The target was Mini-ribonuclease 3 from Bacillota.

Target sequence: MEKSVNLEKNLNDIKDRITKTYSNAQAIAMNPLALAYIGDGIYSDLIRKYLLGCGHQDVNLMTKTSINYVRASAQAQVIRVLLPELTETETRMFKRGRNTASQVPKNAAPADYRYATGFETLIGYLYLCGDLERMHELIVKSIDIINTHTS

Starting minibinder sequence: DEEEKRAIAERFERPARRAFAALNLLARAVYESGLPEEEVRELWDRIFEIEDALSDFREEFMRRLFAGQ

In silico complex, binder last:
Amino acid sequence: MEKSVNLEKNLNDIKDRITKTYSNAQAIAMNPLALAYIGDGIYSDLIRKYLLGCGHQDVNLMTKTSINYVRASAQAQVIRVLLPELTETETRMFKRGRNTASQVPKNAAPADYRYATGFETLIGYLYLCGDLERMHELIVKSIDIINTHTS
Amino acid sequence: DEEEKRAIAERFERPARRAFAALNLLARAVYESGLPEEEVRELWDRIFEIEDALSDFREEFMRRLFAGQ
């Protein structure tokens, strides 16, 4: 087996894994906490992009400001408002993340932590299925909800 | 007393988390079984009913634990 052929296979395999979209069934079958792990990253990234688009340039200030959007209480507030607008599948994915969330945070309401995990599971699900239009729609509404309640 | 209630809640949460994890694994096993997608979704609906029942039980227990004083 030639070494150069093996290297090309490895790079293509890595590329495929980071670019793959999953079917709805594949994503539903995943561990809800793994979906929340992905969703946490995606949501945080888009919040940072939003703040940059608002004209922020100070990374320390951007980090502090982003907490207003990514903290568990903010995510829980958002998803409680969004719940009536979710499809049956989206509601199921939220519930599976909420139900699987394991920790009772010492400084946060237990329900807020669970609801935030459910919100992140939903975002991770939409992202991995490639339903980016729906994902962006929910995140845009999430930002609007937070901006309206903090003003 | 709040510390005692939190300790009881934590002891409850561990088996509850394990039960939800087991239901997640059953849903994955159903998907990996090779059954037709329509049958997989039917079996998933049954698993989801169990998830909802367990969630309702957890919420009821927590509500009674923190409200009954």

Every structure and every change in binding described here was computed, and none was measured.

The first candidate carried Arg58→Gln in the binder's second helix. Arg58 hydrogen-bonded to the backbone of target Asn99 but lay near the like charge of target Arg114. The model returned essentially unaltered binding. Gln58 only grazed Arg114, and both the hydrogen bond and binder Glu13's salt bridge to Arg114 disappeared. Those losses may have offset any relief from repulsion. The starting design remained the parent, the design on which further substitutions were made.

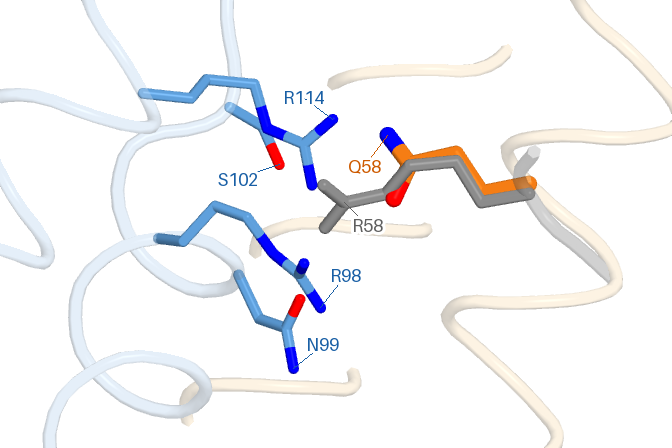
Arg58→Gln, with the old side chain in gray, the new one in orange and target Arg98, Asn99, Ser102 and Arg114 in blue. These views use one predicted model apiece and draw its polar contacts as dashes; some don't hold up in repeat predictions, and the text doesn't count them.

The next candidate combined Glu13→Leu in the first helix with Trp44→Leu and Ser55→Gln in the second. Glu13 paired with target Arg114, Trp44 rested against target Ala25, Ile28 and Ala29, and Ser55 hydrogen-bonded to target Asn99. With these substitutions, recognition was predicted to deteriorate sharply. No reliable binding arrangement emerged. Removing a salt bridge while shrinking a large nonpolar anchor was a plausible cause, though no single substitution could be blamed. The parent was kept.

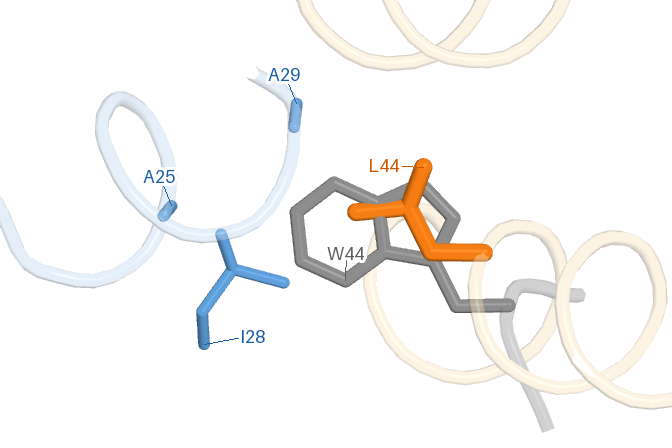
Trp44→Leu beside target Ala25, Ile28 and Ala29.

Asn24→Asp and Tyr31→Phe were tried together in the first helix. Asn24 touched target Pro32 and hydrogen-bonded to target Arg96 and Thr100, while Tyr31 lay against target Ala25, Gln26 and Ala29. The pair appeared to leave predicted affinity far lower. Asp24 kept Pro32 but traded its hydrogen bonds for a salt bridge to Arg96, and Phe31 touched target Ile28 instead of Gln26. Binder Trp44 and Phe48 also changed partners, and binder Glu13 lost its salt bridge. New charge pairs apparently could not compensate for this rearrangement, and neither substitution was retained.

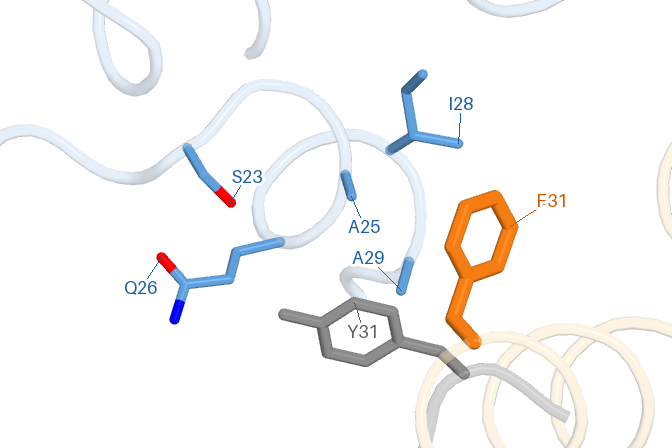
Tyr31→Phe beside target Ala25, Gln26, Ile28 and Ala29.

Another candidate joined Arg6→Lys in the first helix to Phe48→Leu and Glu51→Lys in the second. Arg6 brushed target Pro105 and Lys106, Phe48 leaned on target Arg92 and Arg96, and Glu51 formed salt bridges with both arginines. The model reported severely impaired binding and could not place the binder with confidence. An aromatic ring and a carboxylate both suit arginine, so removing the ring and reversing the charge may each have hurt. The parent stayed.

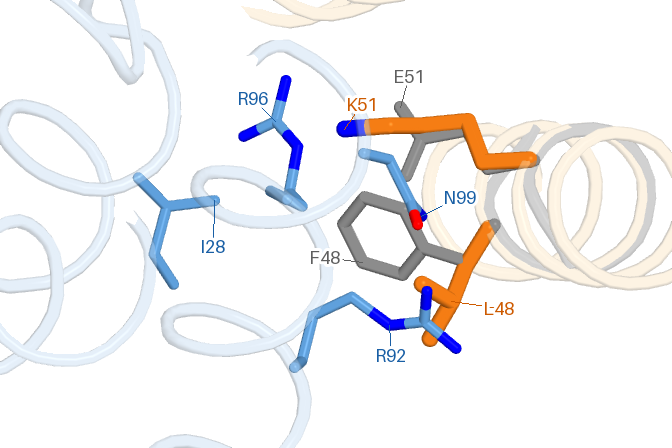
Phe48→Leu and Glu51→Lys, overlaid on the parent's pose, with target Ile28, Arg92, Arg96 and Asn99.

Asn24→Phe was then tested alone, replacing the amide that touched target Pro32 and bonded to target Arg96 and Thr100. With this change, recognition was expected to continue about unaltered. Phe24 lay against target Met30, Asn31 and Pro32, and binder Asp52 gained a salt bridge to target Lys95. These contacts probably made up for the lost hydrogen bonds, but the even trade was not adopted.

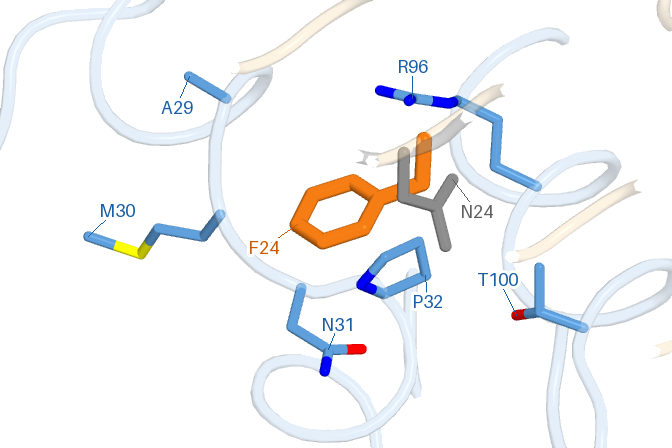
Asn24→Phe among target Met30, Asn31, Pro32, Arg96 and Thr100.

Arg17→Gln came next, paired with Trp44→Lys. Arg17, in the first helix, contacted target Ser102, and Trp44 covered target Ala25, Ile28 and Ala29. Computed affinity came out much lower. Gln17 still reached Ser102, but Lys44 made no lasting contact, and binder Glu13 lost its salt bridge. A charged side chain seemed a poor match for that nonpolar patch, although its effect was not isolated. Both substitutions were dropped.

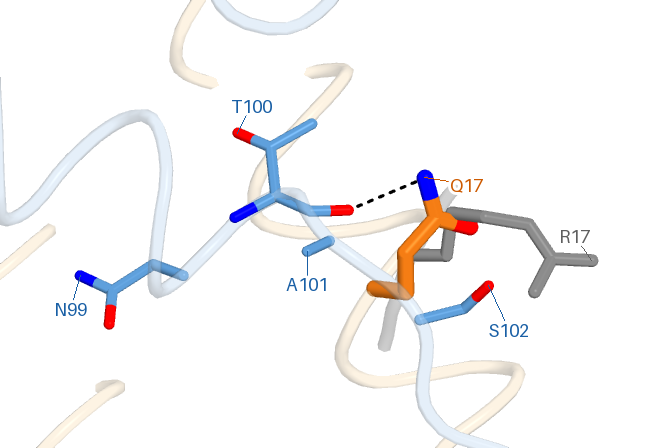
Arg17→Gln near target Asn99, Thr100, Ala101 and Ser102.

Phe20→Gln replaced a first-helix ring that sat against target Asn99. The model indicated improved binding. Gln20 touched both Asn99 and target Thr100, and binder Asp52 gained a salt bridge to target Lys95, although binder Glu13 lost target Arg114 and binder Trp44 lost target Ala29. An amide probably suited this polar stretch better than a hydrophobic ring did. This candidate became the parent.

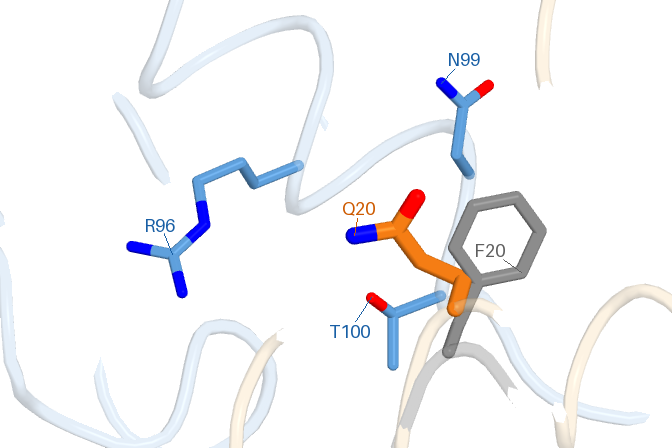
Phe20→Gln beside target Arg96, Asn99 and Thr100.

On that parent, Glu51→Lys was tried by itself, at the residue that bridged target Arg92 and Arg96. Once it was made, predicted recognition deteriorated steeply. No dependable pose was found, most likely because a positive charge now faced two arginines. The reversal was thus damaging in the model even without its earlier companions, and it was discarded.

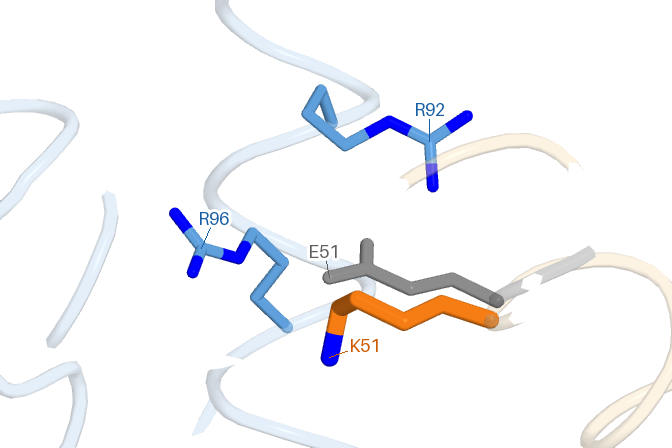
Glu51→Lys, overlaid on the parent's pose, with target Arg92 and Arg96.

Glu38→Ala altered a second-helix residue that had no stable contact with the target. It seemed to leave predicted affinity about where it was. Ala38 made no stable contact either, suggesting that the position contributed little to the interface. The parent was unchanged.

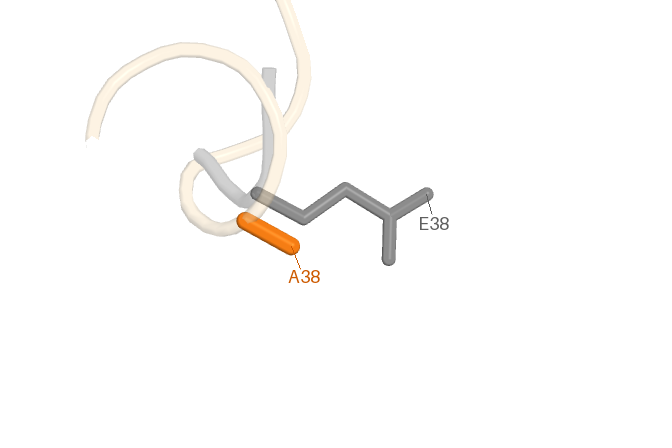
Glu38→Ala, with no target residue near enough to be drawn.

The following candidate carried Asn24→Ser, Ala27→Val and Tyr31→Phe along the first helix. Asn24 bonded to target Arg96 and Thr100, Ala27 just reached Arg96, and Tyr31 covered target Ala25, Gln26 and Ala29. The model's verdict was impaired binding. Ser24 lost the hydrogen bonds, Val27 settled against Arg96, and Phe31 again exchanged Gln26 for target Ile28. The binder shifted, gaining contacts with target Gln103, Val104 and Pro105 while its Glu51 lost the salt bridge to target Arg92. The lost polar bonds may have outweighed the gains, and the candidate was set aside.

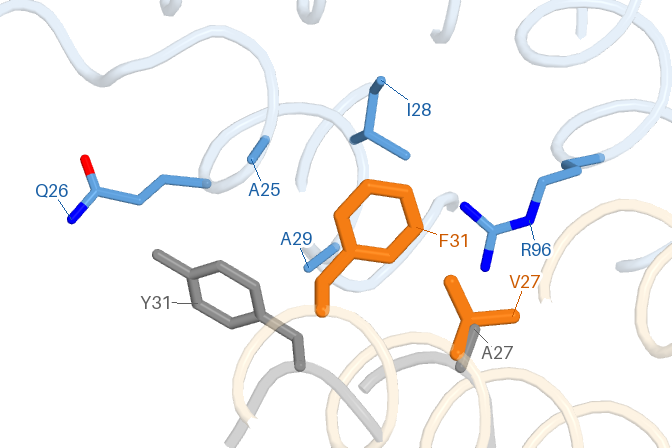
Tyr31→Phe and Ala27→Val with target Ala25, Gln26, Ile28, Ala29 and Arg96.

Ala27→Val then appeared with Glu2→Leu. In the parent, Ala27 scarcely met target Arg96, and Glu2, near the start of the first helix, had no persistent partner. With both in place, recognition was predicted to improve. Val27 pressed against Arg96, while Leu2 still had no steady contact. Filling a small gap with valine was the simplest explanation, though an indirect contribution from Leu2 could not be excluded. Both joined Gln20 in the new parent.

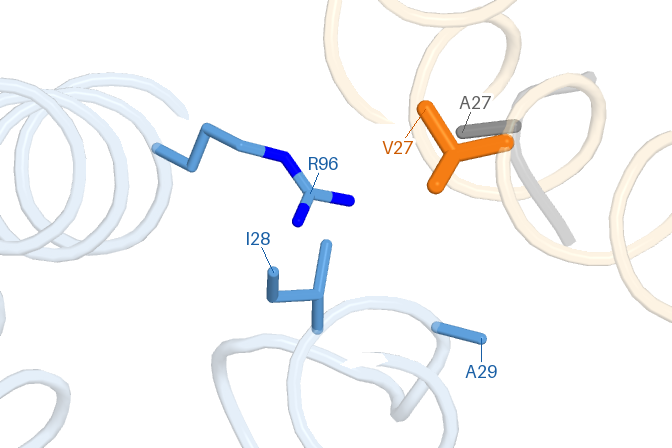
Ala27→Val beside target Ile28, Ala29 and Arg96.

Tyr31→Leu exchanged the ring lying on target Ala25, Gln26 and Ala29 for a branched side chain. This left modelled affinity far lower. Leu31 touched target Ile28 and Ala29, and the pose moved. Binder Glu51 and Asp52 lost their salt bridges to target Arg92, while binder Asp45 picked up that arginine but approached the like charge of target Glu88. Tyrosine's reach and hydroxyl may have helped seat the binder, since phenylalanine had also failed to keep Gln26. The parent retained Tyr31.

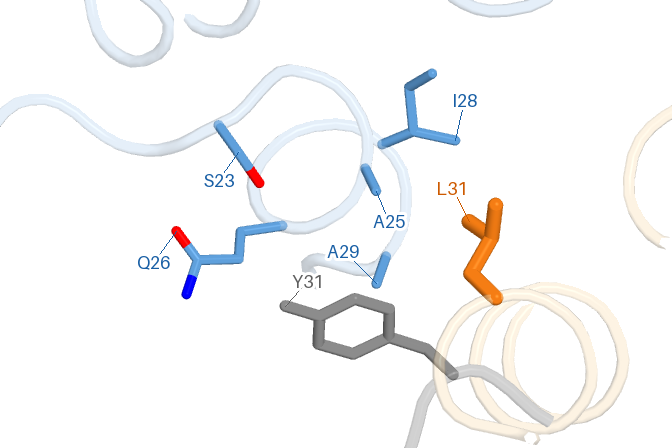
Tyr31→Leu beside target Ala25, Gln26, Ile28 and Ala29.

Ser55→Arg lengthened a residue that, in this parent, only skimmed target Arg98 and Asn99. The calculation gave impaired binding. Arg55 lay against Asn99 but close to target Arg98 and Arg114, while binder Arg58 lost its packing on Asn99 and binder Asp52 its bridge to target Lys95. Repulsion among the arginines probably cost more than the added contact supplied, and the substitution was not kept.

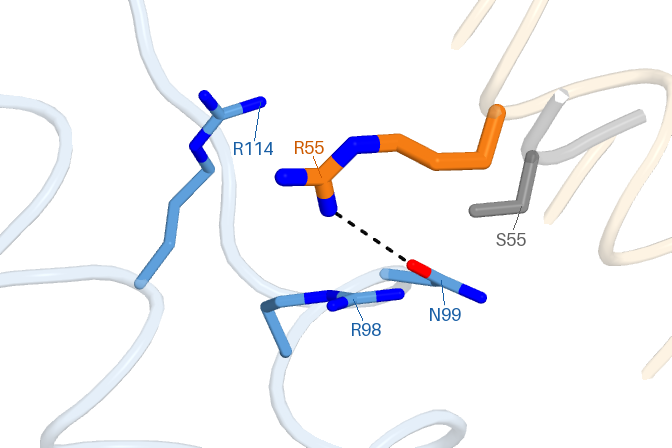
Ser55→Arg among target Arg98, Asn99 and Arg114.

Arg28→Pro in the first helix was combined with Glu51→Ser and Ser55→Tyr. Arg28 lightly touched target Ala29 and Met30, Glu51 bridged target Arg92 and Arg96, and Ser55 skimmed target Arg98 and Asn99. With all three made, predicted recognition improved. In a shifted pose, Pro28 grazed Ala29, Ser51 hydrogen-bonded to Asn99 through both backbone and side chain, and Tyr55 rested on Arg98 and Asn99. Binder Arg6, Glu10 and Val27 gained contacts with target Lys106, Val104 and Ala29, respectively. A closer, uncharged fit around Asn99 may have more than replaced Glu51's salt bridges, but the credit belonged to the set, which passed whole into the new parent.

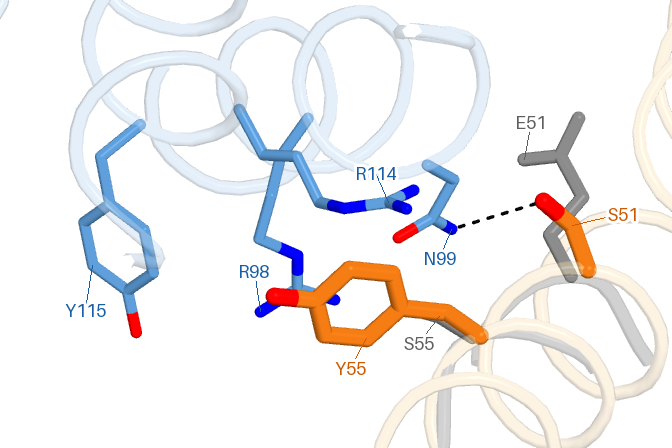
Ser55→Tyr and Glu51→Ser, with the earlier binder overlaid on the new pose, near target Arg98, Asn99, Arg114 and Tyr115.

Ser51→Asn changed the residue that now bonded to target Asn99 through backbone and side chain. It appeared to leave computed affinity much lower. Asn51 kept a side-chain bond to Asn99 but not the backbone one. Binder Asp52 lost its salt bridges to target Arg92 and Arg98, and binder Gln20 lost target Thr100, although new polar contacts formed elsewhere. The larger amide perhaps disturbed a snug fit, and the parent kept Ser51.

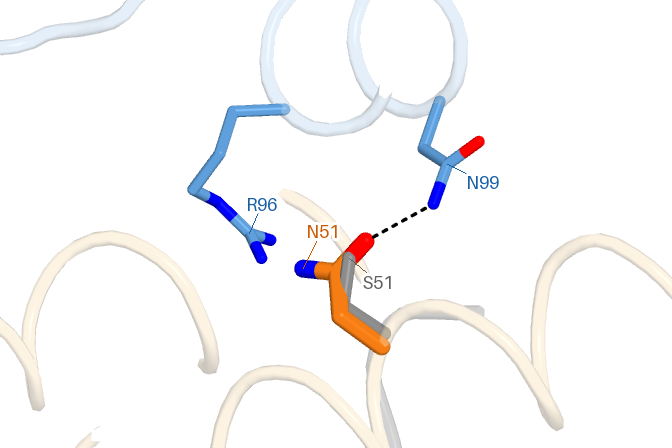
Ser51→Asn beside target Arg96 and Asn99.

Phe48→Lys replaced the ring lying against target Arg92 and Arg96. The model showed greatly impaired binding. Lys48 still touched Arg92 but lost Arg96 and sat near the like charge of target Lys95, and binder Asp52 lost its bridge to Arg92. This basic surface probably preferred a neutral ring, consistent with the earlier candidate containing Leu48. The substitution was rejected.

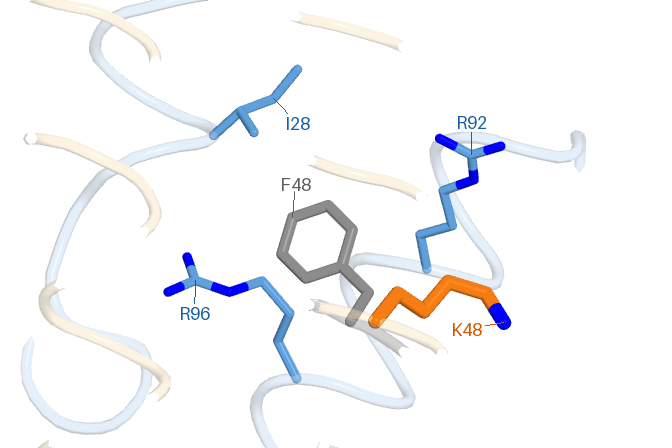
Phe48→Lys beside target Ile28, Arg92 and Arg96.

The best design overall carried Glu2→Leu, Phe20→Gln, Ala27→Val, Arg28→Pro, Glu51→Ser and Ser55→Tyr. It was predicted to bind far better than the starting design, and its interface was modelled with confidence.

Final sequence: DLEEKRAIAERFERPARRAQAALNLLVPAVYESGLPEEEVRELWDRIFEISDALYDFREEFMRRLFAGQ

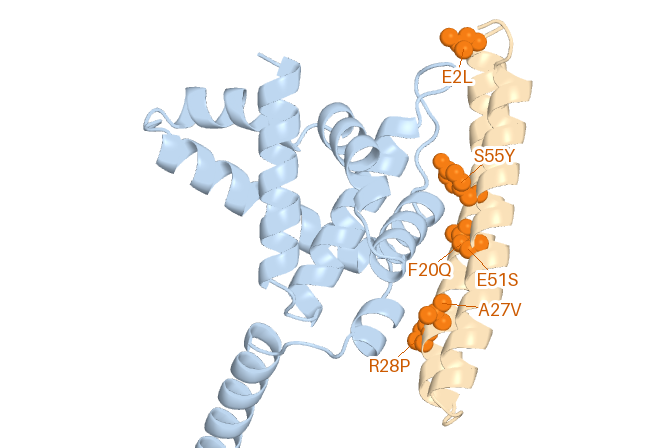
The whole final complex, with the target in pale blue, the binder in pale orange and the side chains that differ from the start as orange spheres.

Against this target, the predictions favored large aromatic side chains at three binder positions: Tyr31 and Trp44 on the target patch from Ala25 to Ala29, and Phe48 against target Arg92 and Arg96. Around target Asn99 and Thr100 they favored neutral polar groups, namely binder Gln20 and a small Ser51, with binder Asn24 supplying nearby hydrogen bonds, though phenylalanine did about as well there. Binder Val27 and Tyr55 added uncharged packing against target arginines, but like Ser51 they were favored only as parts of combinations. Acidic binder residues Glu13, Asp52 and Glu59 completed the interface by pairing with target Arg92, Arg98 or Arg114. The predictions argued against positive charge at binder positions 48, 51 and 55, against leucine at 31 or asparagine at 51, and, less certainly, against giving up Trp44.